User: The target is profilin from Eumalacostraca: MSWNTYVENLENTNNVAKAAICGQDGSTWACSQGWNISPQEAQTLAAAFKDSSVLVEKGMFVGGERFVYLSGDDEVLRGRKGQTGLHVSKTKSAIIIGFYQDPTQPSQCAKEVDNVAEYLKSQNL

The starting minibinder is: GIEELKEKYPDEIEALMEYMADFFGGNPDEEEKEAIELAALYIVAKRIGNKELQKFLFERQEKAMRKMAKKRGISEEGYEKFKRLFLN

The two are predicted to dock like this:
Amino acid sequence: MSWNTYVENLENTNNVAKAAICGQDGSTWACSQGWNISPQEAQTLAAAFKDSSVLVEKGMFVGGERFVYLSGDDEVLRGRKGQTGLHVSKTKSAIIIGFYQDPTQPSQCAKEVDNVAEYLKSQNL
Amino acid sequence: GIEELKEKYPDEIEALMEYMADFFGGNPDEEEKEAIELAALYIVAKRIGNKELQKFLFERQEKAMRKMAKKRGISEEGYEKFKRLFLN
């Protein structure tokens, strides 16, 4: 299964408006059309699972937009901007970024992104 | 104080309140909104390092949020998950 197929499958759930899969180094492996996530944005998110202080101070930046950092741990980061939000999950090799907007609830996006993350972890990724 | 937090950090308070409302099943009544607001203020106070407000808000948010969790039928395990996600 290609990395683009994972992004397409997330979009097709109708619970994830845009998605991206990035390596821990910030490289983009796949991304929704029209969404531009910089290597620096992805690297900052990847580092935040170990230490969220940058996100607390500065917010979460994805696609050039600032989201308020809501919460996170060593597996998940959550952000919100108005009626839109982010759910970011980590695996060994990657981070999976899901973007949702009304009427999608945060938990609906979270479930879809976490399912992909769980599958990749089961494949040692 | 509290008024200054609301003036300086309205986006943070709003975002936290909206997300916590969803975590507890959505559609909070007025008492539940007050509990969620206290929790959001506590989180902001922690983030900015205001220890006086943290101490003032901790007991108040804990009492209000546990009352809300009980009213909503949230298990002890579910409430501990909430605490790990938001109050660490």
């Amino acid at each position: 299964m290609s990395w683009n197929t994972y992004v397409e499958n997330l979009e097709n759930t109708n619970n994830v408006a845009k998605a991206a899969i990035c390596g821990q180094d910030g490289s983009t492996w796949a991304c929704s059309q029209g969404w531009n996530i910089s290597p620096q944005e992805a690297q900052t998110l990847a580092a935040a699972f170990k230490d969220s202080s940058v996100l607390v101070e500065k917010g979460m930046f994805v696609g050039g937009e600032r989201f308020v950092y809501l919460s996170g741990d060593d597996e998940v980061l959550r952000g919100r901007k108005g009626q839109t939000g982010l759910h970011v999950s980590k695996t060994k090799s990657a981070i999976i970024i899901g973007f949702y907007q009304d009427p999608t609830q945060p938990s609906q996006c979270a479930k879809e992104v976490d399912n992909v993350a769980e599958y990749l972890k089961s494949q040692n990724l | 104080g509290i008024e200054e937090l609301k003036e300086k950090y309205p986006d943070e308070i709003e975002a936290l309140m909206e997300y916590m409302a969803d975590f507890f099943g959505g559609n909070p009544d007025e008492e539940e909104k007050e509990a969620i607001e206290l929790a959001a203020l506590y989180i902001v106070a922690k983030r900015i390092g205001n220890k006086e407000l943290q101490k003032f808000l901790f007991e108040r948010q804990e009492k209000a949020m546990r009352k809300m969790a009980k009213k909503r039928g949230i298990s002890e395990e579910g409430y501990e998950k909430f605490k790990r996600l938001f109050l660490n």

All structures and binding effects here are computed, not measured. Hypothetically, would A15T+D22N make this binder worse or better at binding?

Model: Worse, by prediction. Binder Ala15, on helix 2, rests against target Val68 and Arg80, and binder Asp22 against target Pro106. The variant cannot be placed reliably, so its contacts are unknown and neither edit can be singled out.

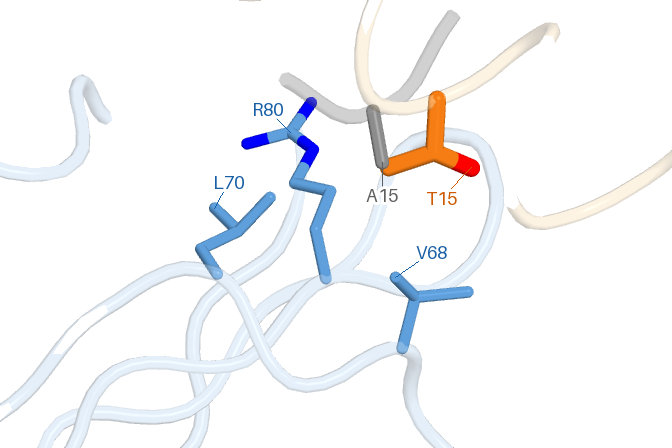
A15T near target Val68, Leu70 and Arg80, with the old side chain gray, the new one orange and target residues blue. In every panel, a dashed line is a polar contact in that particular model; the description keeps to bonds found in a majority of the models.

User: If the E12V+Y19W variant were made, would it lose grip?

Model: No, its predicted grip stays about the same, and the edits are not kept. Binder Val12 still touches target Val68 but lacks glutamate's salt bridge to Arg66. Binder Trp19 keeps tyrosine's packing against target Leu70, Arg78 and Pro106 and adds Ser71, but loses the hydrogen bond to Arg78. Broader packing may offset the lost polar contacts.

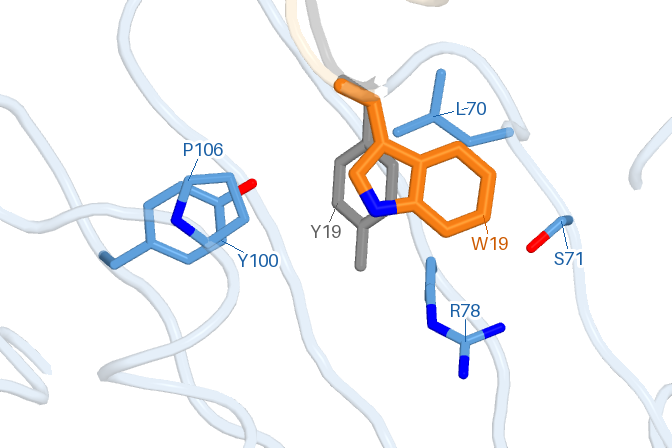
Y19W beside target Leu70, Ser71, Arg78 and Pro106.

User: Which word fits binding with F23E: stronger or weaker?

Model: Stronger, as modelled, so this becomes the best design so far. Binder Phe23 has no lasting target contact, whereas Glu23 lies against target Pro106 and Ser107 and hydrogen-bonds to the latter's backbone. A carboxylate suits an exposed backbone NH, which plausibly outweighs binder Glu12 losing its salt bridge to target Arg66.

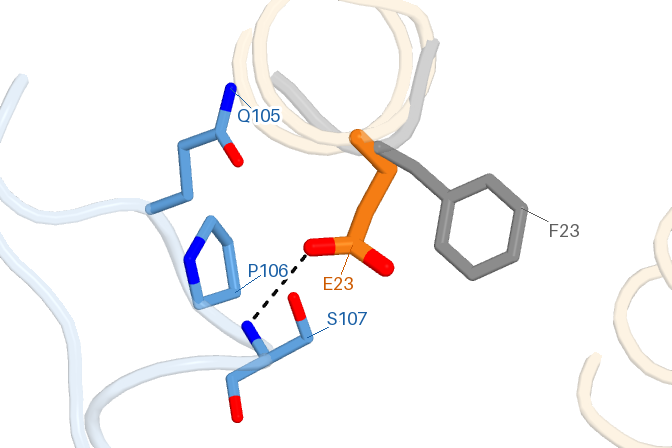
F23E near target Gln105, Pro106 and Ser107, with the old binder overlaid on the new pose.

User: Consider D11Y+R47K. Does it raise, lower or preserve binding?

Model: It lowers predicted binding. Binder Asp11 grazes target Arg66 and Val68, while Tyr11 grazes only Val68. On helix 3, binder Lys47 retains arginine's hydrogen bonds to the backbone of target Tyr69 and Leu70 but stops packing against Tyr69. Losing that packing or the negative charge near Arg66 could be responsible.

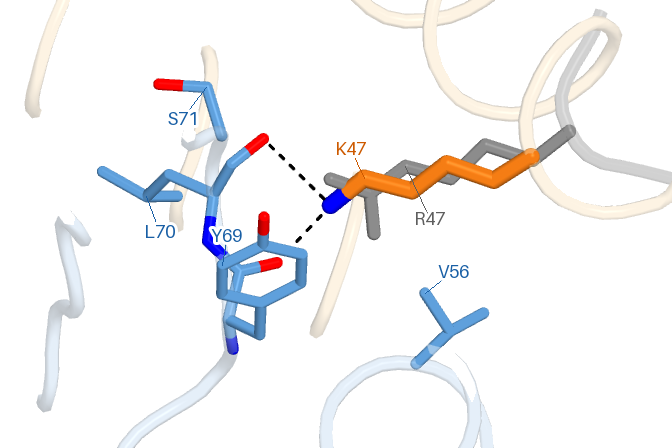
R47K beside target Val56, Tyr69 and Leu70.

User: Would A15Q+R47V bind less well than the best design so far?

Model: Yes, far less well in the prediction, with no dependable pose. Glutamine may crowd binder position 15 against target Val68 and Arg80, and valine cannot supply binder Arg47's hydrogen bonds to the target backbone. This trial does not separate the two.

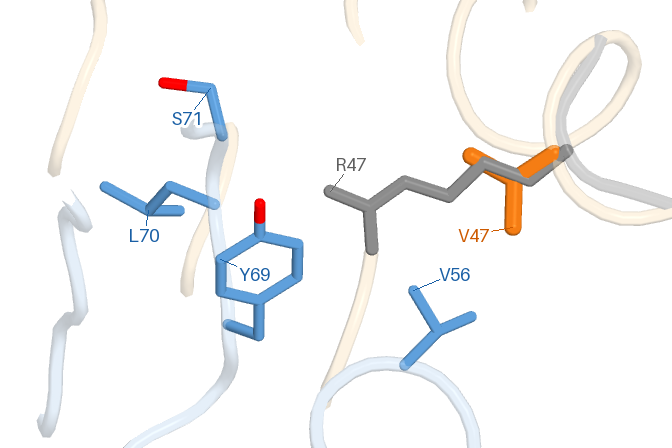
R47V overlaid on the earlier design's pose, near target Val56, Tyr69 and Leu70.

User: Is the effect of A35G+N88Q on affinity positive, negative or null?

Model: Essentially null, as computed, so neither edit is kept. Binder positions 35, on helix 3, and 88, at the chain's end, make no persistent target contact before or after, which probably explains the tolerance.

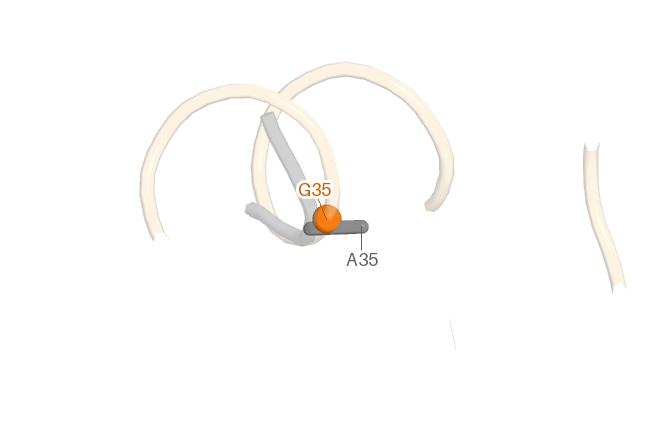
A35G, with no target residue near enough to draw.

User: Would A15W make binding worse or better?

Model: Far worse, the prediction says, and no convincing complex emerges. This single edit isolates binder position 15: the space that holds alanine's methyl group against target Val68 and Arg80 seems much too small for an indole ring.

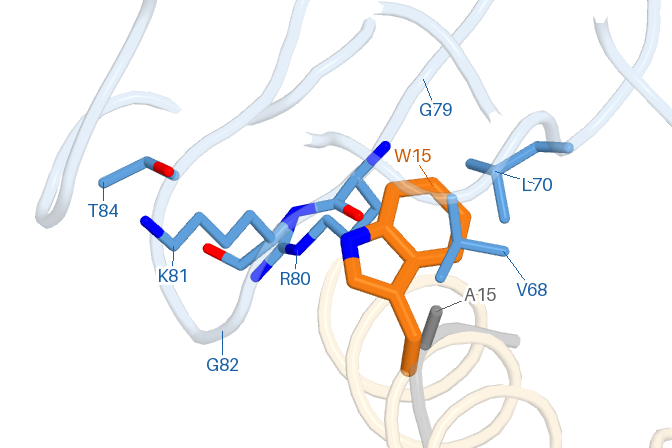
A15W overlaid on the earlier design's pose, near target Val68, Leu70 and Arg80.

User: Would the binder lose grip with A15G+Y19F?

Model: Yes, its grip is expected to loosen. Binder Gly15 only brushes target Leu70 and Arg80, giving up alanine's packing, and binder Leu85 loses touch with target Arg78. Binder Phe19 meets target Leu70 and Pro106 as tyrosine does. The missing methyl is a plausible cause, though the edits are not separated.

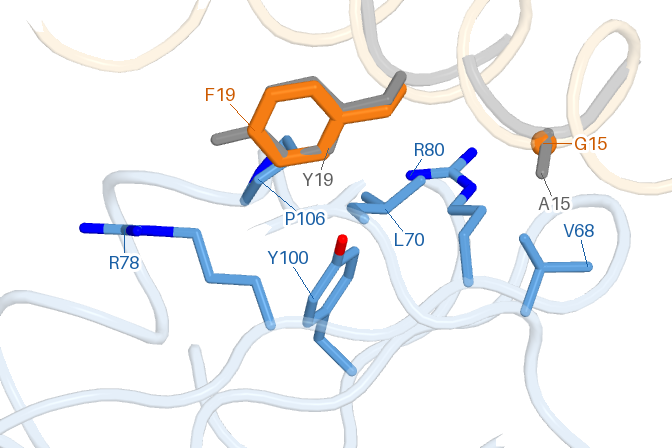
A15G+Y19F near target Val68, Leu70, Arg80 and Pro106.

User: Is binding stronger or weaker with A15L?

Model: Much weaker, by prediction, and the variant finds no reliable placement. Leucine is hydrophobic like binder Ala15, so the likely trouble beside target Val68 and Arg80 is its size.

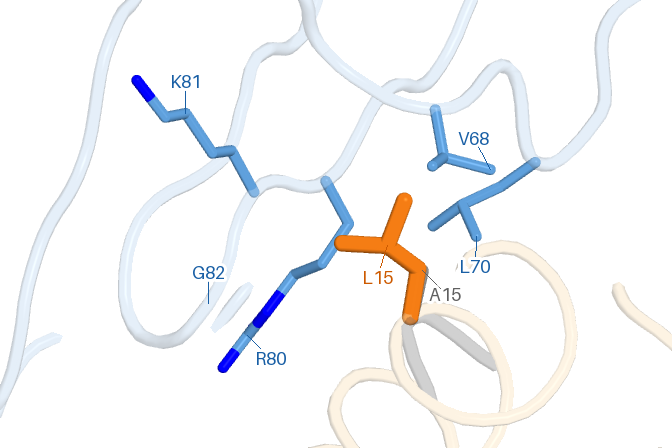
A15L overlaid on the earlier design's pose, near target Val68, Leu70 and Arg80.

User: Does A15I+E18Q raise, lower or preserve binding?

Model: It sharply lowers computed binding. Beforehand, binder Ala15 touches target Val68 and Arg80, and binder Glu18 touches target Gly82; afterwards the pose is too uncertain to read. Crowding by isoleucine would fit the earlier trials, but E18Q may contribute.

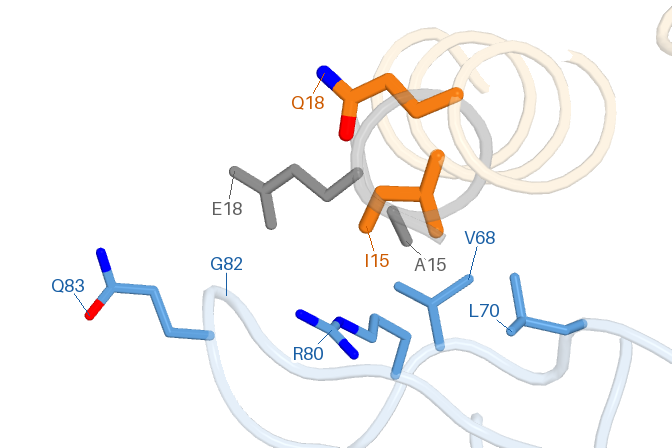
A15I+E18Q near target Val68, Arg80, Gly82 and Gln83.

User: Would L16V+L85K bind less well than the best design so far?

Model: No, it is predicted to bind about as well, and is not carried forward. The shorter binder Val16 scarcely reaches target Leu70, which leucine contacts fully. On helix 5, binder Lys85 keeps leucine's packing against target Arg78 but brings two positive charges together. The contacts do not explain why this costs so little.

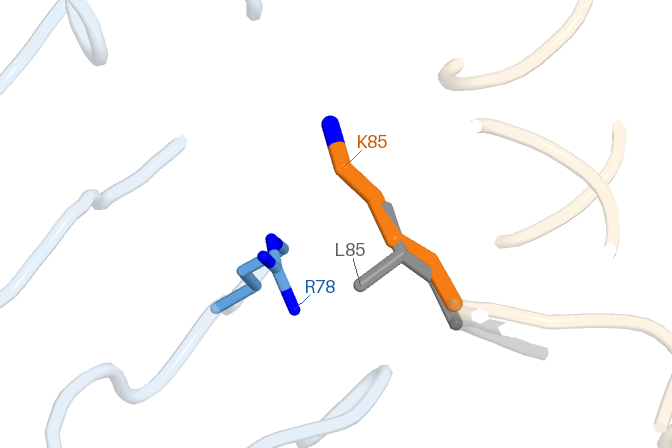
L85K beside target Arg78.

User: Is the effect of D11E+L85D on affinity positive, negative or null?

Model: Strongly positive, as modelled, and both edits join F23E in the best design so far. Binder Glu11, one carbon longer than aspartate, turns glancing contacts into a salt bridge with target Arg66 and packing against Val68. Binder Asp85 stays against target Arg78, adds a salt bridge to it, and gains a backbone hydrogen bond with target Ser71. Pairing acids with these arginines probably helps, though each edit's share is unknown.

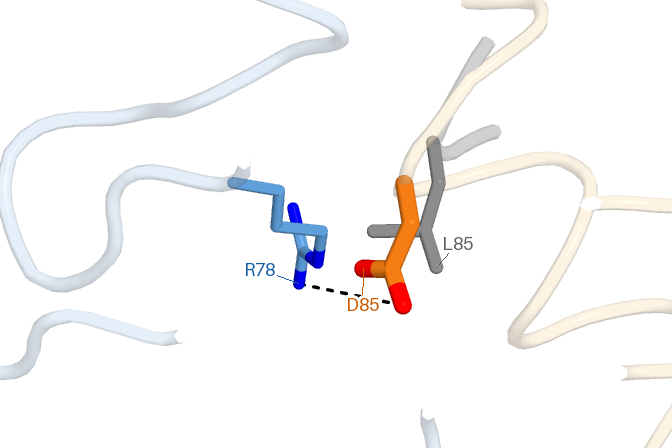
L85D beside target Arg78.

User: Hypothetically, would E18S+R47L make binding worse or better?

Model: Better, by prediction, so both are carried forward. Where binder Glu18 simply leans on target Gly82, Ser18 hydrogen-bonds to that residue's backbone and to target Arg80 and Gln83. Binder Leu47 gives up arginine's hydrogen bonds but sits against target Tyr69 as well as Val56. A small hydroxyl seems to suit the loop, and leucine the hydrophobic patch; either could drive the gain.

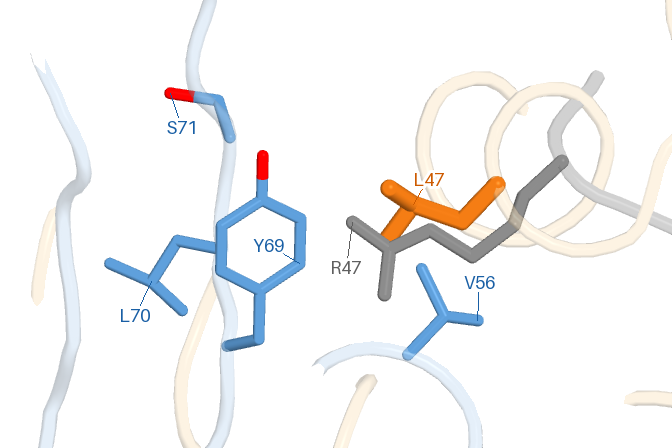
R47L beside target Val56, Tyr69 and Leu70.

User: If Y19M+E23M were made, would it lose grip?

Model: Yes, its predicted grip loosens greatly. Binder Met19 keeps tyrosine's target partners, Leu70, Arg80 and Pro106. Binder Met23 still touches target Pro106 but loses glutamate's packing and hydrogen bonds with Ser107, and binder Ser18 loses its bond to target Gly82. Those losses may matter, as may the missing aromatic ring.

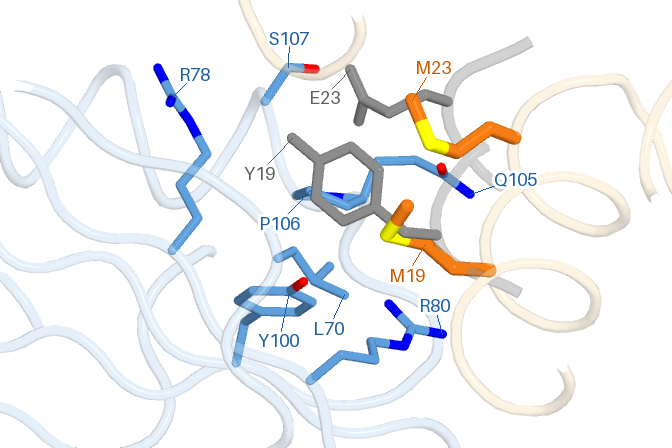
Y19M+E23M near target Leu70, Arg80, Pro106 and Ser107.

User: Pick the word for binding with F86D: stronger or weaker?

Model: Far weaker, as computed. Binder Phe86 covers target Leu70, Ser71 and Arg78, while Asp86 offers only a salt bridge to Arg78. Binder Asp85 also loses its hydrogen bond with target Ser71. Another charge pair apparently cannot replace the ring's broad packing.

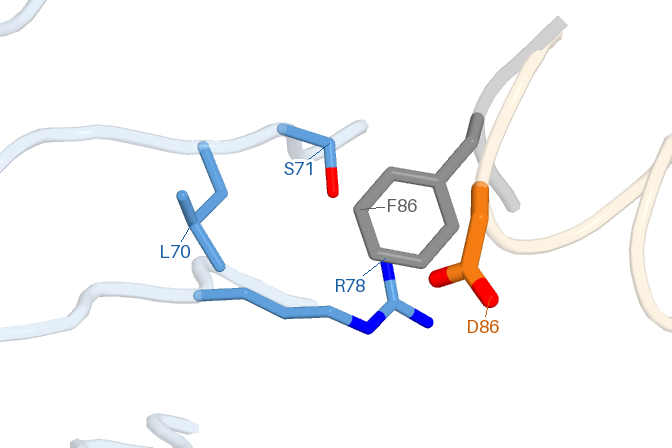
F86D beside target Leu70, Ser71 and Arg78.

User: Consider Y19E+D85W. Does it raise, lower or preserve binding?

Model: It greatly lowers predicted binding, and the binder shifts position. Binder residue 19 leaves target Leu70, Arg80 and Pro106 for target Val68, Lys81 and the Gly82 backbone. Binder Trp85 lands on target Arg80 and Pro106, without aspartate's links to Ser71 and Arg78. Replacing a packed ring and a paired charge together may undo the original fit.

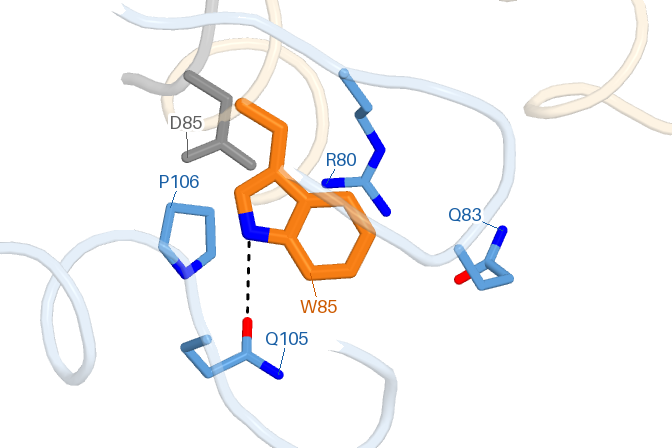
D85W near target Arg80 and Pro106, with the old binder overlaid on the new pose.

User: Would L16F bind less well than the best design so far?

Model: Yes, less well, by prediction. Binder Phe16 contacts target Leu70 just as leucine does, but binder Leu47 loses contact with target Tyr69. The larger ring may disturb neighbouring packing.

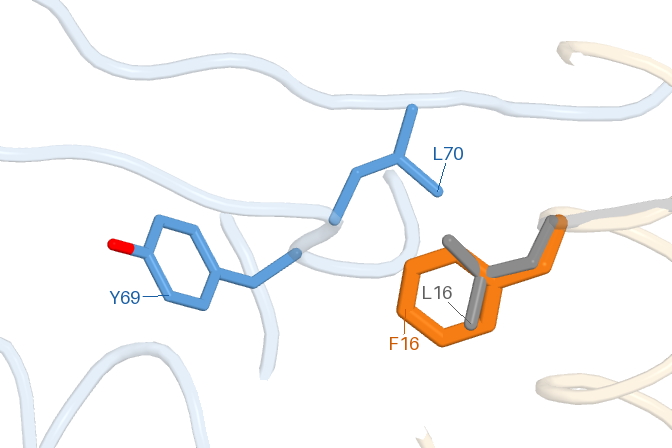
L16F beside target Tyr69 and Leu70.

User: Which design is best overall?

Model: The one carrying D11E+E18S+F23E+R47L+L85D, which has a confidently modelled interface and is predicted to bind far better than the start: GIEELKEKYPEEIEALMSYMADEFGGNPDEEEKEAIELAALYIVAKLIGNKELQKFLFERQEKAMRKMAKKRGISEEGYEKFKRDFLN

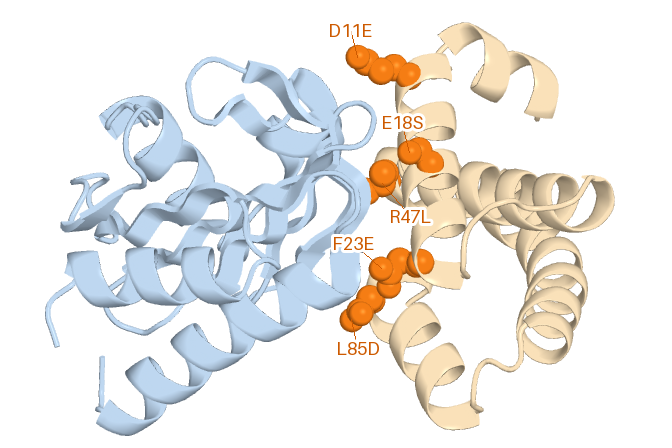
The final complex, with the target pale blue, the binder pale orange and side chains that differ from the start as orange spheres.

User: What does this target want from a binder?

Model: The predictions favor a close hydrophobic fit over the target strand bearing Val68, Tyr69 and Leu70. On the binder, that means alanine at 15, a modest aliphatic side chain at 16, and aromatic rings at 19 and 86. Leucine at 47 is favored together with serine at 18, which hydrogen-bonds around target Gly82. Around this core, they favor acids at binder positions 11, 85 and 23, facing target Arg66, Arg78 and Ser107 respectively.

They argue against enlarging binder Ala15 or Leu16, or trading binder Phe86's ring for an acid. Variants with glycine at binder position 15, no ring at 19, or methionine at 23 also fare worse, though that evidence comes only from paired edits.